# A helical minibinder on glucose-specific EIIA

The surface covered by this minibinder lay across several strands of its target, the glucose-specific EIIA component of the bacterial phosphotransferase system, and extended onto neighbouring loops and helices. It offered a stretch of mostly aliphatic side chains, a pair of histidines toward one end and a group of glutamates toward the other.

Target sequence: MGLFSKKIQIKAPINGKLIDITEVKDEAFSSKALGDGMAIIPSEGKVYAPVDGEVITMIDTNHAIGLLAGGVEILIHIGMDTVRLGGKYFKAHVKEGDKVKAGTLLIEFEKEEVEKEYDITSPIIISNYSELKSLTKTDPREVNTTEIIMTAVK

Starting binder, 91 residues: FEEEKRFVKEMKKRIDKILQILKDYSENNPIDEELARIIGLAYGVFDAIFTLNILVKLRERRKKKRSVKKQQEKIKKKMKEFEKDVKELLQ

Predicted structure:
């Protein structure tokens, strides 16, 4: 195997403050029941593709998206309890089946409106992390969407 | 995958029906703390079902057979608590 042929570098999908998934208040995420990962407290309401990959599904209310990149499963969930908005303040820019490049705009949301009522902490979950040789997570810090936050090795 | 897809479809049917019941109830009743809590639970169950559907689709796309039993069990538990609360509300 080539050293770089099975390595997937995962960028921050949202500008903001990076934290470990265990610090998310919702136990469905923090218990790693959906997978290991990290979360971002957004500084702006734009969600970008963290990898080159395929959009496998977009939830009807546009607050969660599933991506597949080189056999790595990525779930991005925007905010806590934001399903209650019923899609209000969320706009999808991609659909199921689309191929994306890292940096492709996926979802826009009205951050200021959403955070008036909801925790906007947004999990980034590697749902098949147990199948990987390794998942390396970087330290909590302020990030922008050009920075690598996790590296998956298959 | 058929069992997991059937589960998602059945749970979605049940939650959609109950959300309609709560919508109809709220048109004729003030939204107090108990009704607000029950509506919140309903949306929480809705989100859990659709998140599970994302996981099922991801695994299907890879043709991998992995258990989602923990996620199914959590949804079943939340649905049971939710249905009990709705029943009490409608009494």
């Amino acid at each position: 195997m080539g050293l770089f042929s099975k390595k997937i570098q995962i960028k921050a999908p949202i500008n903001g403050k990076l934290i470990d998934i265990t610090e998310v208040k919702d136990e469905a995420f923090s218990s790693k029941a959906l997978g290991d990962g990290m979360a971002i407290i957004p500084s702006e309401g734009k969600v970008y593709a963290p990898v080159d990959g395929e959009v496998i599904t977009m939830i009807d209310t546009n607050h969660a998206i599933g991506l597949l990149a080189g056999g790595v499963e990525i779930l991005i969930h925007i905010g806590m309890d934001t399903v209650r908005l019923g899609g209000k303040y969320f706009k999808a820019h991609v659909k199921e089946g689309d191929k994306v490049k890292a940096g492709t705009l996926l979802i826009e949301f009205e951050k200021e409106e959403v955070e008036k009522e909801y925790d906007i902490t947004s999990p980034i979950i590697i749902s098949n992390y147990s199948e990987l040789k390794s998942l390396t997570k970087t330290d909590p810090r302020e990030v922008n969407t050009t920075e690598i936050i996790m590296t998956a090795v298959k | 995958f058929e069992e997991e897809k059937r589960f998602v479809k059945e749970m979605k049917k049940r939650i959609d029906k109950i959300l309609q019941i709560l919508k109809d109830y709220s048109e004729n009743n003030p939204i107090d703390e108990e009704l607000a809590r029950i509506i919140g639970l309903a949306y929480g169950v809705f989100d859990a079902i659709f998140t599970l559907n994302i996981l099922v689709k991801l695994r299907e796309r890879r043709k991998k057979k992995r258990s989602v039993k923990k996620q199914q069990e959590k949804i079943k538990k939340k649905m049971k608590e939710f249905e009990k609360d709705v029943k009490e509300l409608l009494q």

Nothing was measured in a laboratory; every structure and every effect described here was computed.

The binder laid its second helix along this surface, with further contacts from the following loop and the third helix. Each mutant was made from, and compared with, the best design up to that point, called the parent. All changes were in the binder.

## L55W/R66Y

Binder Leu55 only grazed target Leu34 and Ser127. Binder Arg66, in the loop, formed salt bridges with target Glu73 and Glu131, hydrogen-bonded to the Ser127 backbone and rested against Asn128. Variant L55W/R66Y suffered a large loss of predicted affinity and could not be placed reliably on the target. Removing a positive charge beside two glutamates was a plausible cause, as was crowding by tryptophan, but their effects could not be separated.

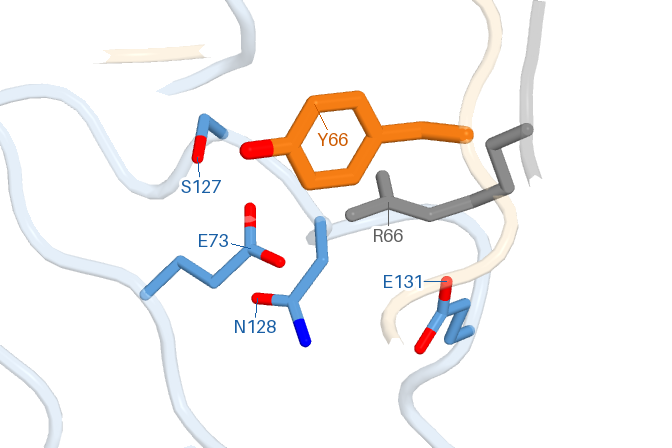
R66Y laid onto the parent's pose, with the old side chain in gray, the new one in orange and target Glu73, Ser127, Asn128 and Glu131 in blue. Each close-up shows one of several predicted models, with close polar atoms joined by dashes; some don't hold up in repeat predictions, and the text doesn't count them.

## A48L/R66K

Binder Ala48 had no persistent contact, while Arg66 bridged target Glu73 and Glu131. Predicted binding under A48L/R66K was essentially preserved, and the parent was retained. Leu48 brushed target Ala28, and Lys66 kept the Glu131 salt bridge and hydrogen-bonded to target Ser130. Another cation apparently could serve in this loop without reproducing every contact of arginine.

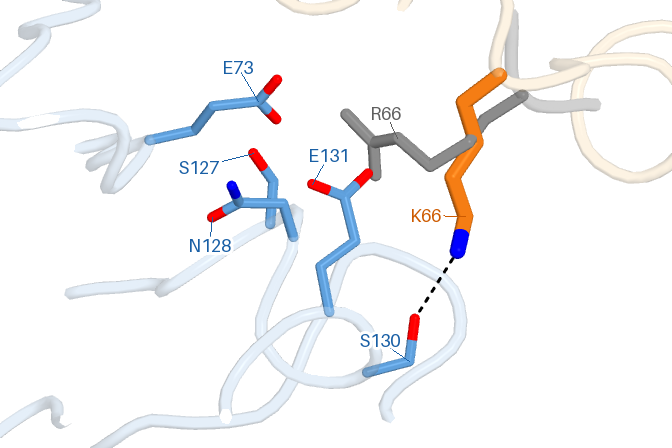
R66K with target Glu73, Ser127, Asn128, Ser130 and Glu131.

## R62T

Binder Arg62, late in the second helix, lay against target Leu68 and paired with Glu73 and Glu131. The R62T variant was expected to bind more weakly than the parent. No dependable pose emerged. Threonine is short and neutral, so it probably could neither reach the glutamates nor offset their charge.

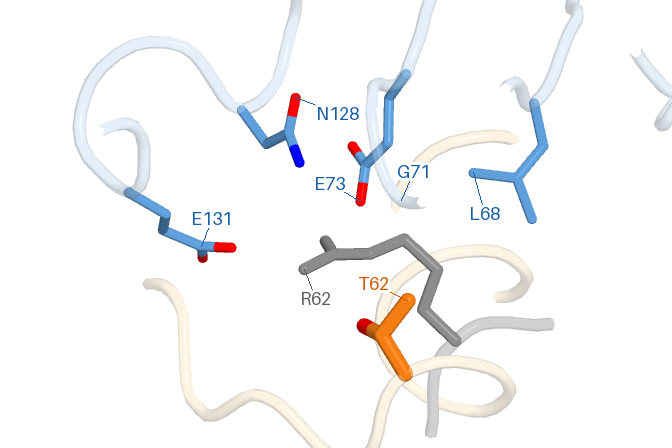
R62T with target Leu68, Gly71, Glu73, Asn128 and Glu131.

## D47S

Binder Asp47 hydrogen-bonded to target His63 and His77 and sat against Val83. D47S brought a large loss of predicted affinity, leaving the binding geometry uncertain. A carboxylate can accept hydrogen bonds from two imidazole rings at once, an arrangement that the lone hydroxyl of serine was unlikely to match.

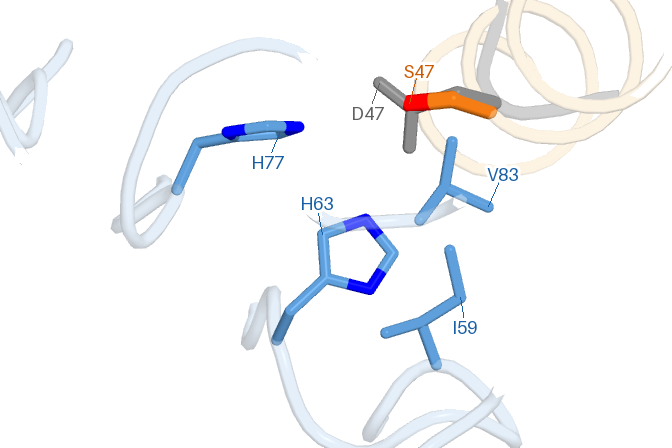
D47S laid onto the parent's pose, with target Ile59, His63, His77 and Val83.

## R62Y/Q71W

Binder Arg62 engaged target Glu73 and Glu131, and Gln71, in the binder's third helix, hydrogen-bonded to the backbone of target Ala33. Modelled binding under R62Y/Q71W was severely impaired, with no trustworthy placement of the binder. Both changes put aromatic bulk where polar contacts had been. The result agreed with a need for positive charge at position 62, although the tryptophan may have added its own cost.

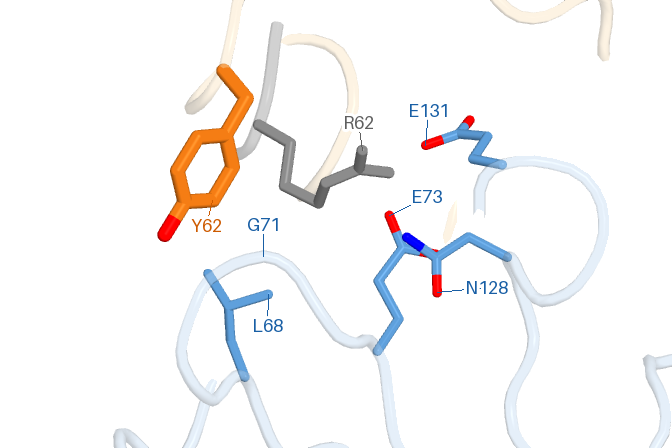
R62Y with target Leu68, Gly71, Glu73, Asn128 and Glu131.

## Y43E/R61V

Binder Tyr43 leaned on target Val83 and Arg84. Farther along the helix, Arg61 formed a salt bridge with target Glu54 and lay across Ile56 and Leu68. The Y43E/R61V variant was predicted to bind far more weakly than the parent, and its contacts could not be assigned. Any attraction between the new glutamate and target Arg84 seemingly failed to make up for removing both an aromatic ring and a long cation.

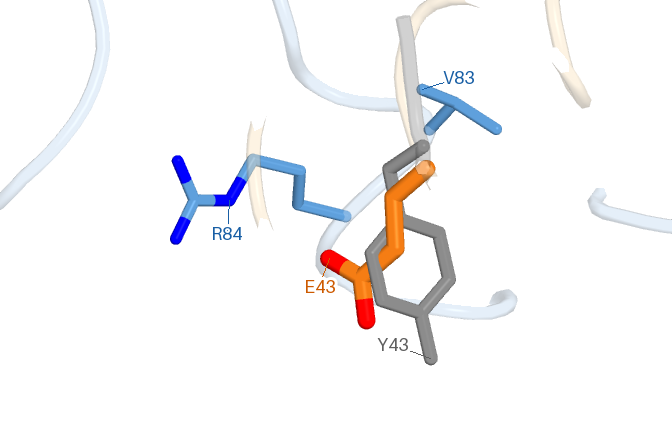
Y43E laid onto the parent's pose, with target Val83 and Arg84.

## Y43I/R66Y

Here the binder exchanged Tyr43, which covered target Val83 and Arg84, along with Arg66, the partner of target Glu73 and Glu131. Variant Y43I/R66Y lost predicted affinity and had no well-defined pose. Both mutants containing Tyr66 had fallen behind while the one containing Lys66 had held level. This suggested that charge mattered there, though each carried a second change.

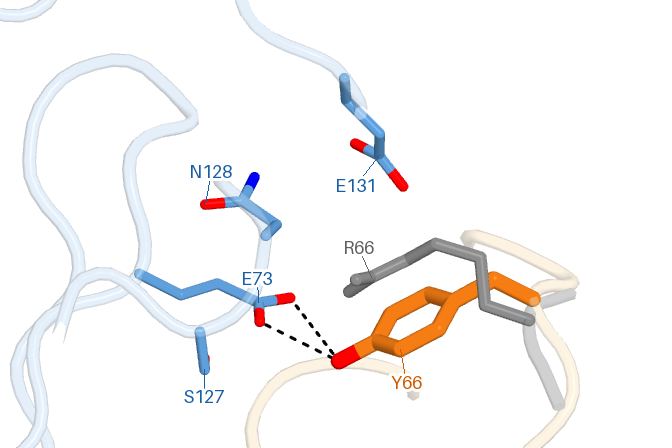
R66Y with target Glu73, Ser127, Asn128 and Glu131.

## F46K

Binder Phe46, in the second helix, rested on target Val83. Predicted binding under F46K was greatly improved, and this mutant became the parent.

Lys46 still touched Val83, as the methylene chain of a lysine can. Elsewhere, binder Phe50 gained contact with target His63 and Val83, binder Lys12 formed a salt bridge with target Asp60, and binder Gln71 lost its hydrogen bond to target Ala33. Since the lysine found no new partner itself, the gain may have been indirect, with removal of a rigid ring allowing the helix to settle more closely.

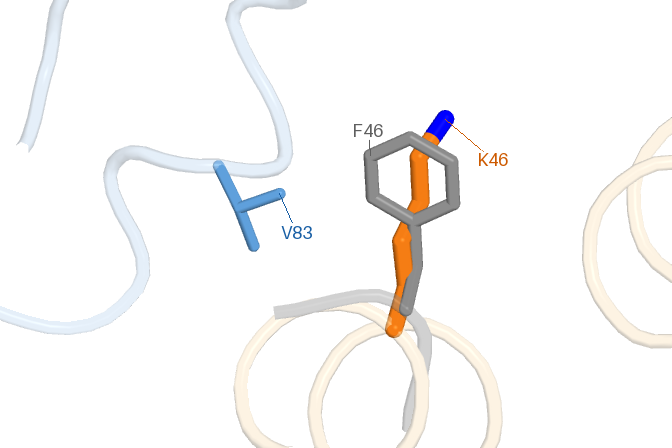
F46K with target Val83.

## T51N/R62L

In the new parent, binder Thr51 touched target Leu34. Binder Arg62 contacted target Leu68, Gly71 and Asn128 while pairing with Glu73 and Glu131. The T51N/R62L variant was expected to bind much more weakly than the parent, and no reliable complex was obtained. Leucine, like threonine and tyrosine before it, offered the glutamates no charge. The polar amide of asparagine may also have been a poor neighbour for Leu34.

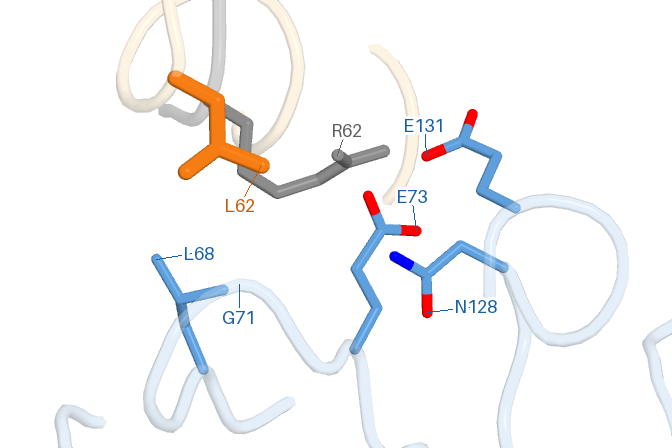
R62L with target Leu68, Gly71, Glu73, Asn128 and Glu131.

## K12R/R61Y

Binder Lys12, in the first helix, paired with target Asp60, while binder Arg61 lay over target Ile56 and Leu68 and paired with Glu54. Variant K12R/R61Y showed a large loss of predicted affinity, and its position on the target was unresolved. Because K12R conserved charge, the missing cation at position 61 was the likelier cause, but neither change was tested alone.

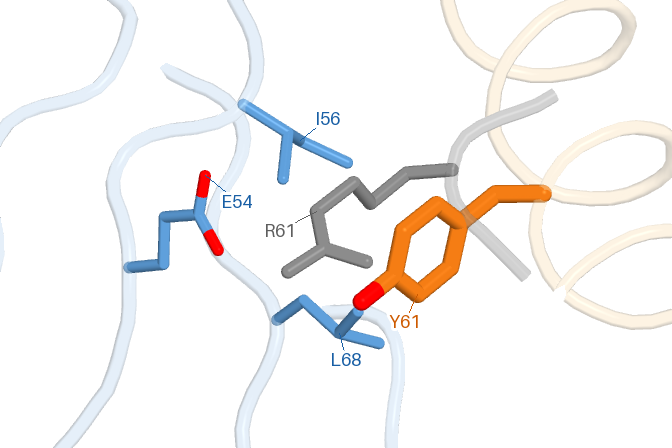
R61Y with target Glu54, Ile56 and Leu68.

## R59Q/R61K

Binder Arg59 made only glancing contact with target Glu73, whereas Arg61 engaged target Glu54, Ile56 and Leu68. Computed binding under R59Q/R61K was greatly improved, and both changes joined F46K in the parent.

Lys61 kept the salt bridge and the nonpolar contacts, and Gln59 remained at the fringe of Glu73. Contact with target Asn128 passed from binder Arg62 to Arg66, and binder Gln71 recovered its hydrogen bond to target Ala33. These modest shifts did not explain so large an effect or show which change was responsible.

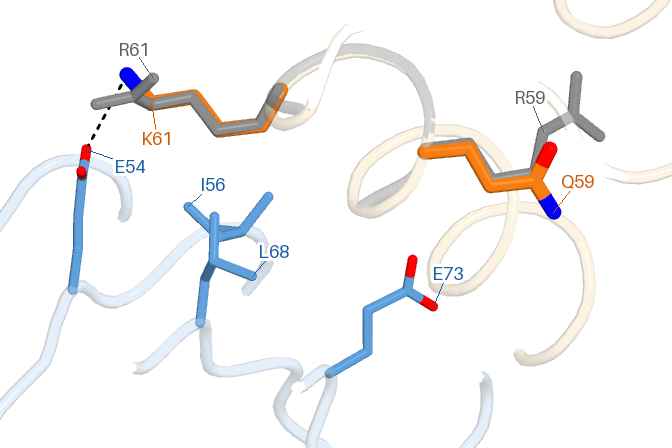
R61K and R59Q with target Glu54, Ile56, Leu68 and Glu73.

## I39D

Binder Ile39 lay at the edge of the interface, just within reach of target Arg84. The I39D variant was predicted to bind about as well as the parent and was not carried forward. Asp39 did form a salt bridge with Arg84. At an interface rim, water competes for both charges, which may be why the new pair brought no net benefit.

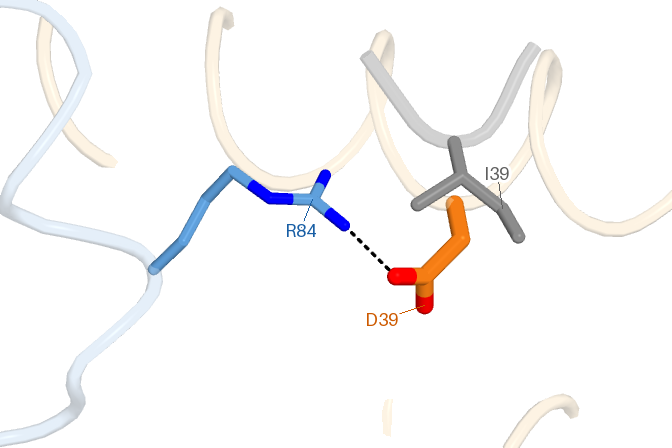
I39D with target Arg84.

## L58V

Binder Leu58 sat on the target's strands, against Ile56, Leu67 and Glu73. L58V caused a large loss of predicted affinity, and no convincing pose remained. Hydrophobic character alone was apparently insufficient. Valine is shorter, branches next to the backbone and is less favorable in a helix, so it may have left a gap or unsettled the helix itself.

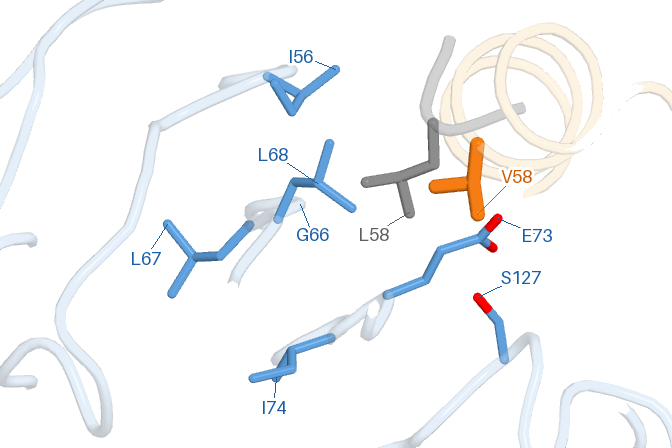
L58V laid onto the parent's pose, with target Ile56, Gly66, Leu67, Leu68, Glu73, Ile74 and Ser127.

## I54V/K57Y

Binder Ile54 nestled among target Thr57, Ile59, Ala64 and Leu75, while binder Lys57 by now only skimmed target Ile56, Thr57 and Glu96. Predicted binding under I54V/K57Y was severely impaired, and the new contacts were indeterminate. Trimming a closely surrounded side chain could have opened a cavity, although replacing a flexible cation with tyrosine could also have contributed.

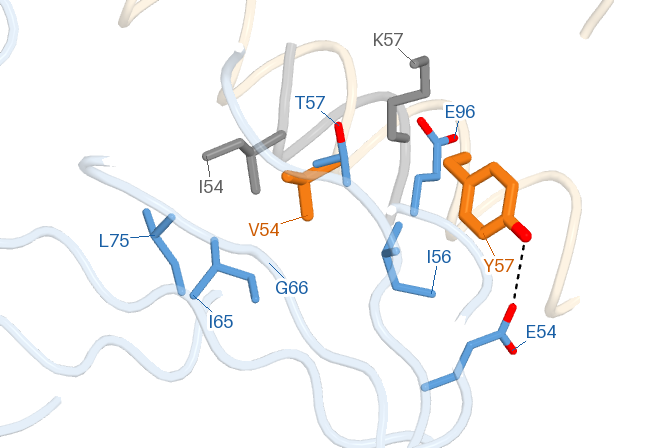
I54V and K57Y with target Glu54, Ile56, Thr57, Ile65, Gly66, Leu75 and Glu96.

## D47F/K61Y

Binder Asp47 held target His63 and His77 through hydrogen bonds, and binder Lys61 paired with target Glu54. The D47F/K61Y variant was expected to bind far more weakly than the parent. It could not be positioned with any certainty. Phenylalanine had no carboxylate for the histidines and tyrosine no charge for the glutamate, so two separate polar anchors were probably lost together.

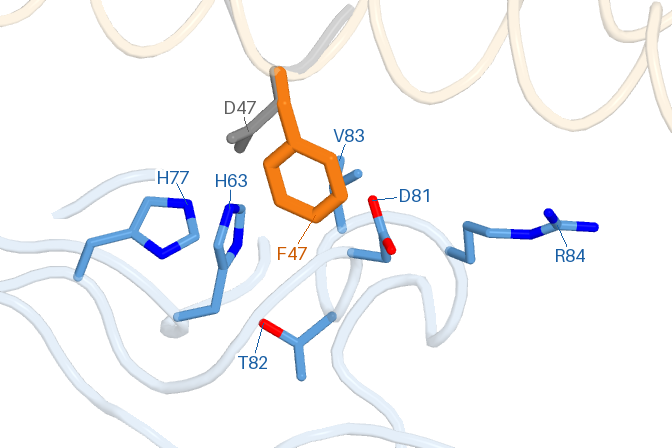
D47F laid onto the parent's pose, with target His63, His77, Asp81, Thr82, Val83 and Arg84.

## I54K

Binder Ile54 occupied the largely nonpolar patch formed by target Thr57, Ile59, Ala64 and Leu75. Variant I54K showed a steep fall in predicted affinity and gave no reliable pose. Lysine here would presumably have buried a charge without a partner. At position 46, by contrast, it may have been able to touch the target while keeping its amino group in water.

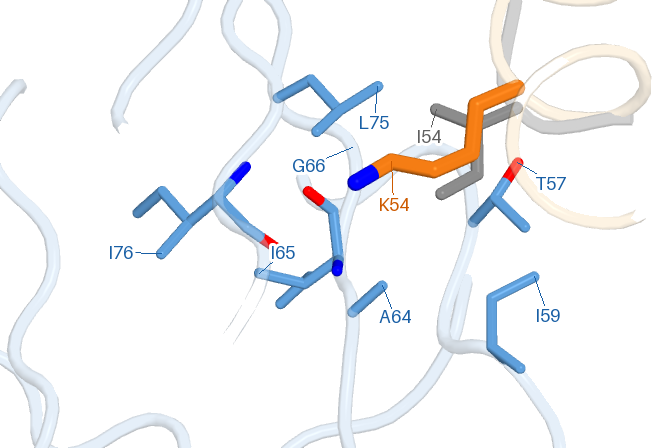
I54K laid onto the parent's pose, with target Thr57, Ile59, Ala64, Ile65, Gly66, Leu75 and Ile76.

## T51I/F82L

Binder Thr51 contacted target Leu34, and Phe82, in the binder's third helix, had no lasting contact with the target. Modelled binding under T51I/F82L was improved, and the mutant became the parent.

Ile51 retained Leu34 and also reached target Phe29 and His77, while Leu82 stayed out of the interface. A larger, wholly nonpolar side chain at position 51 probably filled this site better, although an effect of F82L on the binder's own fold could not be excluded.

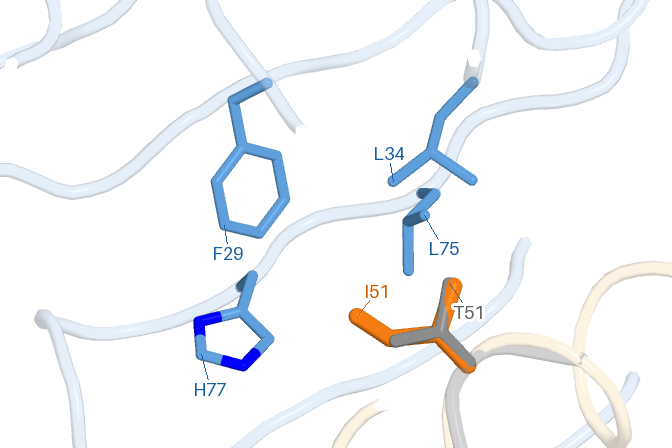
T51I with target Phe29, Leu34, Leu75 and His77.

## I51T/L58D

Binder Ile51 lay against target Phe29, Leu34 and His77, and binder Leu58 against target Ile56, Gly66 and Glu73. The I51T/L58D variant was predicted to bind much more weakly than the parent, with no credible bound arrangement. Earlier parents had accommodated Thr51, so suspicion fell mainly on Asp58, which would have removed nonpolar contact and set a negative charge beside Glu73.

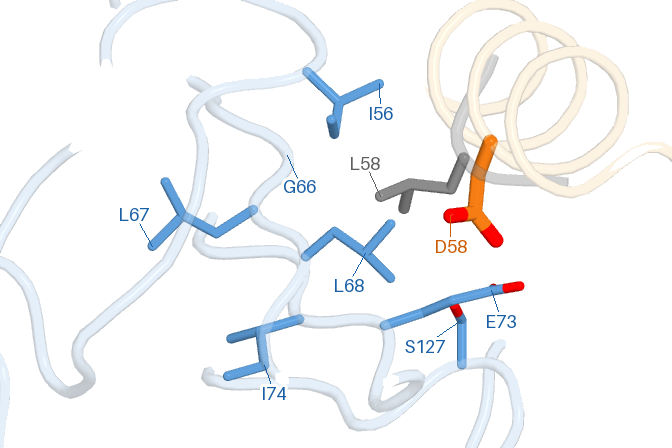
L58D laid onto the parent's pose, with target Ile56, Gly66, Leu67, Leu68, Glu73, Ile74 and Ser127.

## The resulting design: F46K/T51I/R59Q/R61K/F82L

The best design overall combined F46K, R59Q/R61K and T51I/F82L. Its predicted binding was far better than that of the starting binder, and its interface was modelled with confidence.

Final sequence: FEEEKRFVKEMKKRIDKILQILKDYSENNPIDEELARIIGLAYGVKDAIFILNILVKLQEKRKKKRSVKKQQEKIKKKMKELEKDVKELLQ

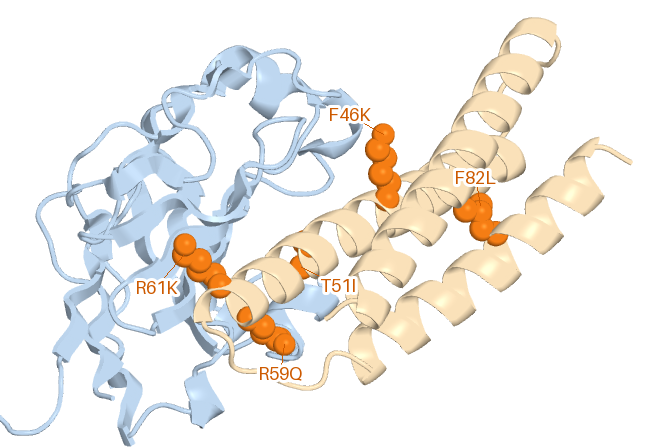
The whole final complex, with the target in pale blue, the binder in pale orange and the side chains that differ from the start as orange spheres.

## What this target wanted from a binder

The predictions favored a helix with a closely fitted nonpolar face. Binder Phe50 covered target Ile59, His63 and Val83, binder Ile51 reached target Phe29 and Leu34, and binder Ile54 and Leu58 sat on the strands. Beside this face they favored aspartate at position 47, hydrogen-bonded to target His63 and His77. Near target Val83, lysine was preferred to phenylalanine at position 46. Binder Tyr43 was retained there too, though it was never varied alone.

Toward the acidic end of the site, the predictions favored long, positively charged side chains: at position 61 for target Glu54, and at positions 62 and 66 for target Glu73 and Glu131. Lysine and arginine both appeared workable at 61 and 66, while every mutant lacking Arg62 fared worse.

The changes to avoid, by the same predictions, were shortening or charging the side chains at 54 and 58, removing the carboxylate at 47, and putting neutral residues at 61, 62 or 66. Single changes supported this advice at 47, 54, 58 and 62, whereas the case at 61 and 66 rested on paired changes. An extra salt bridge at the rim, from position 39, left predicted binding about where it had been.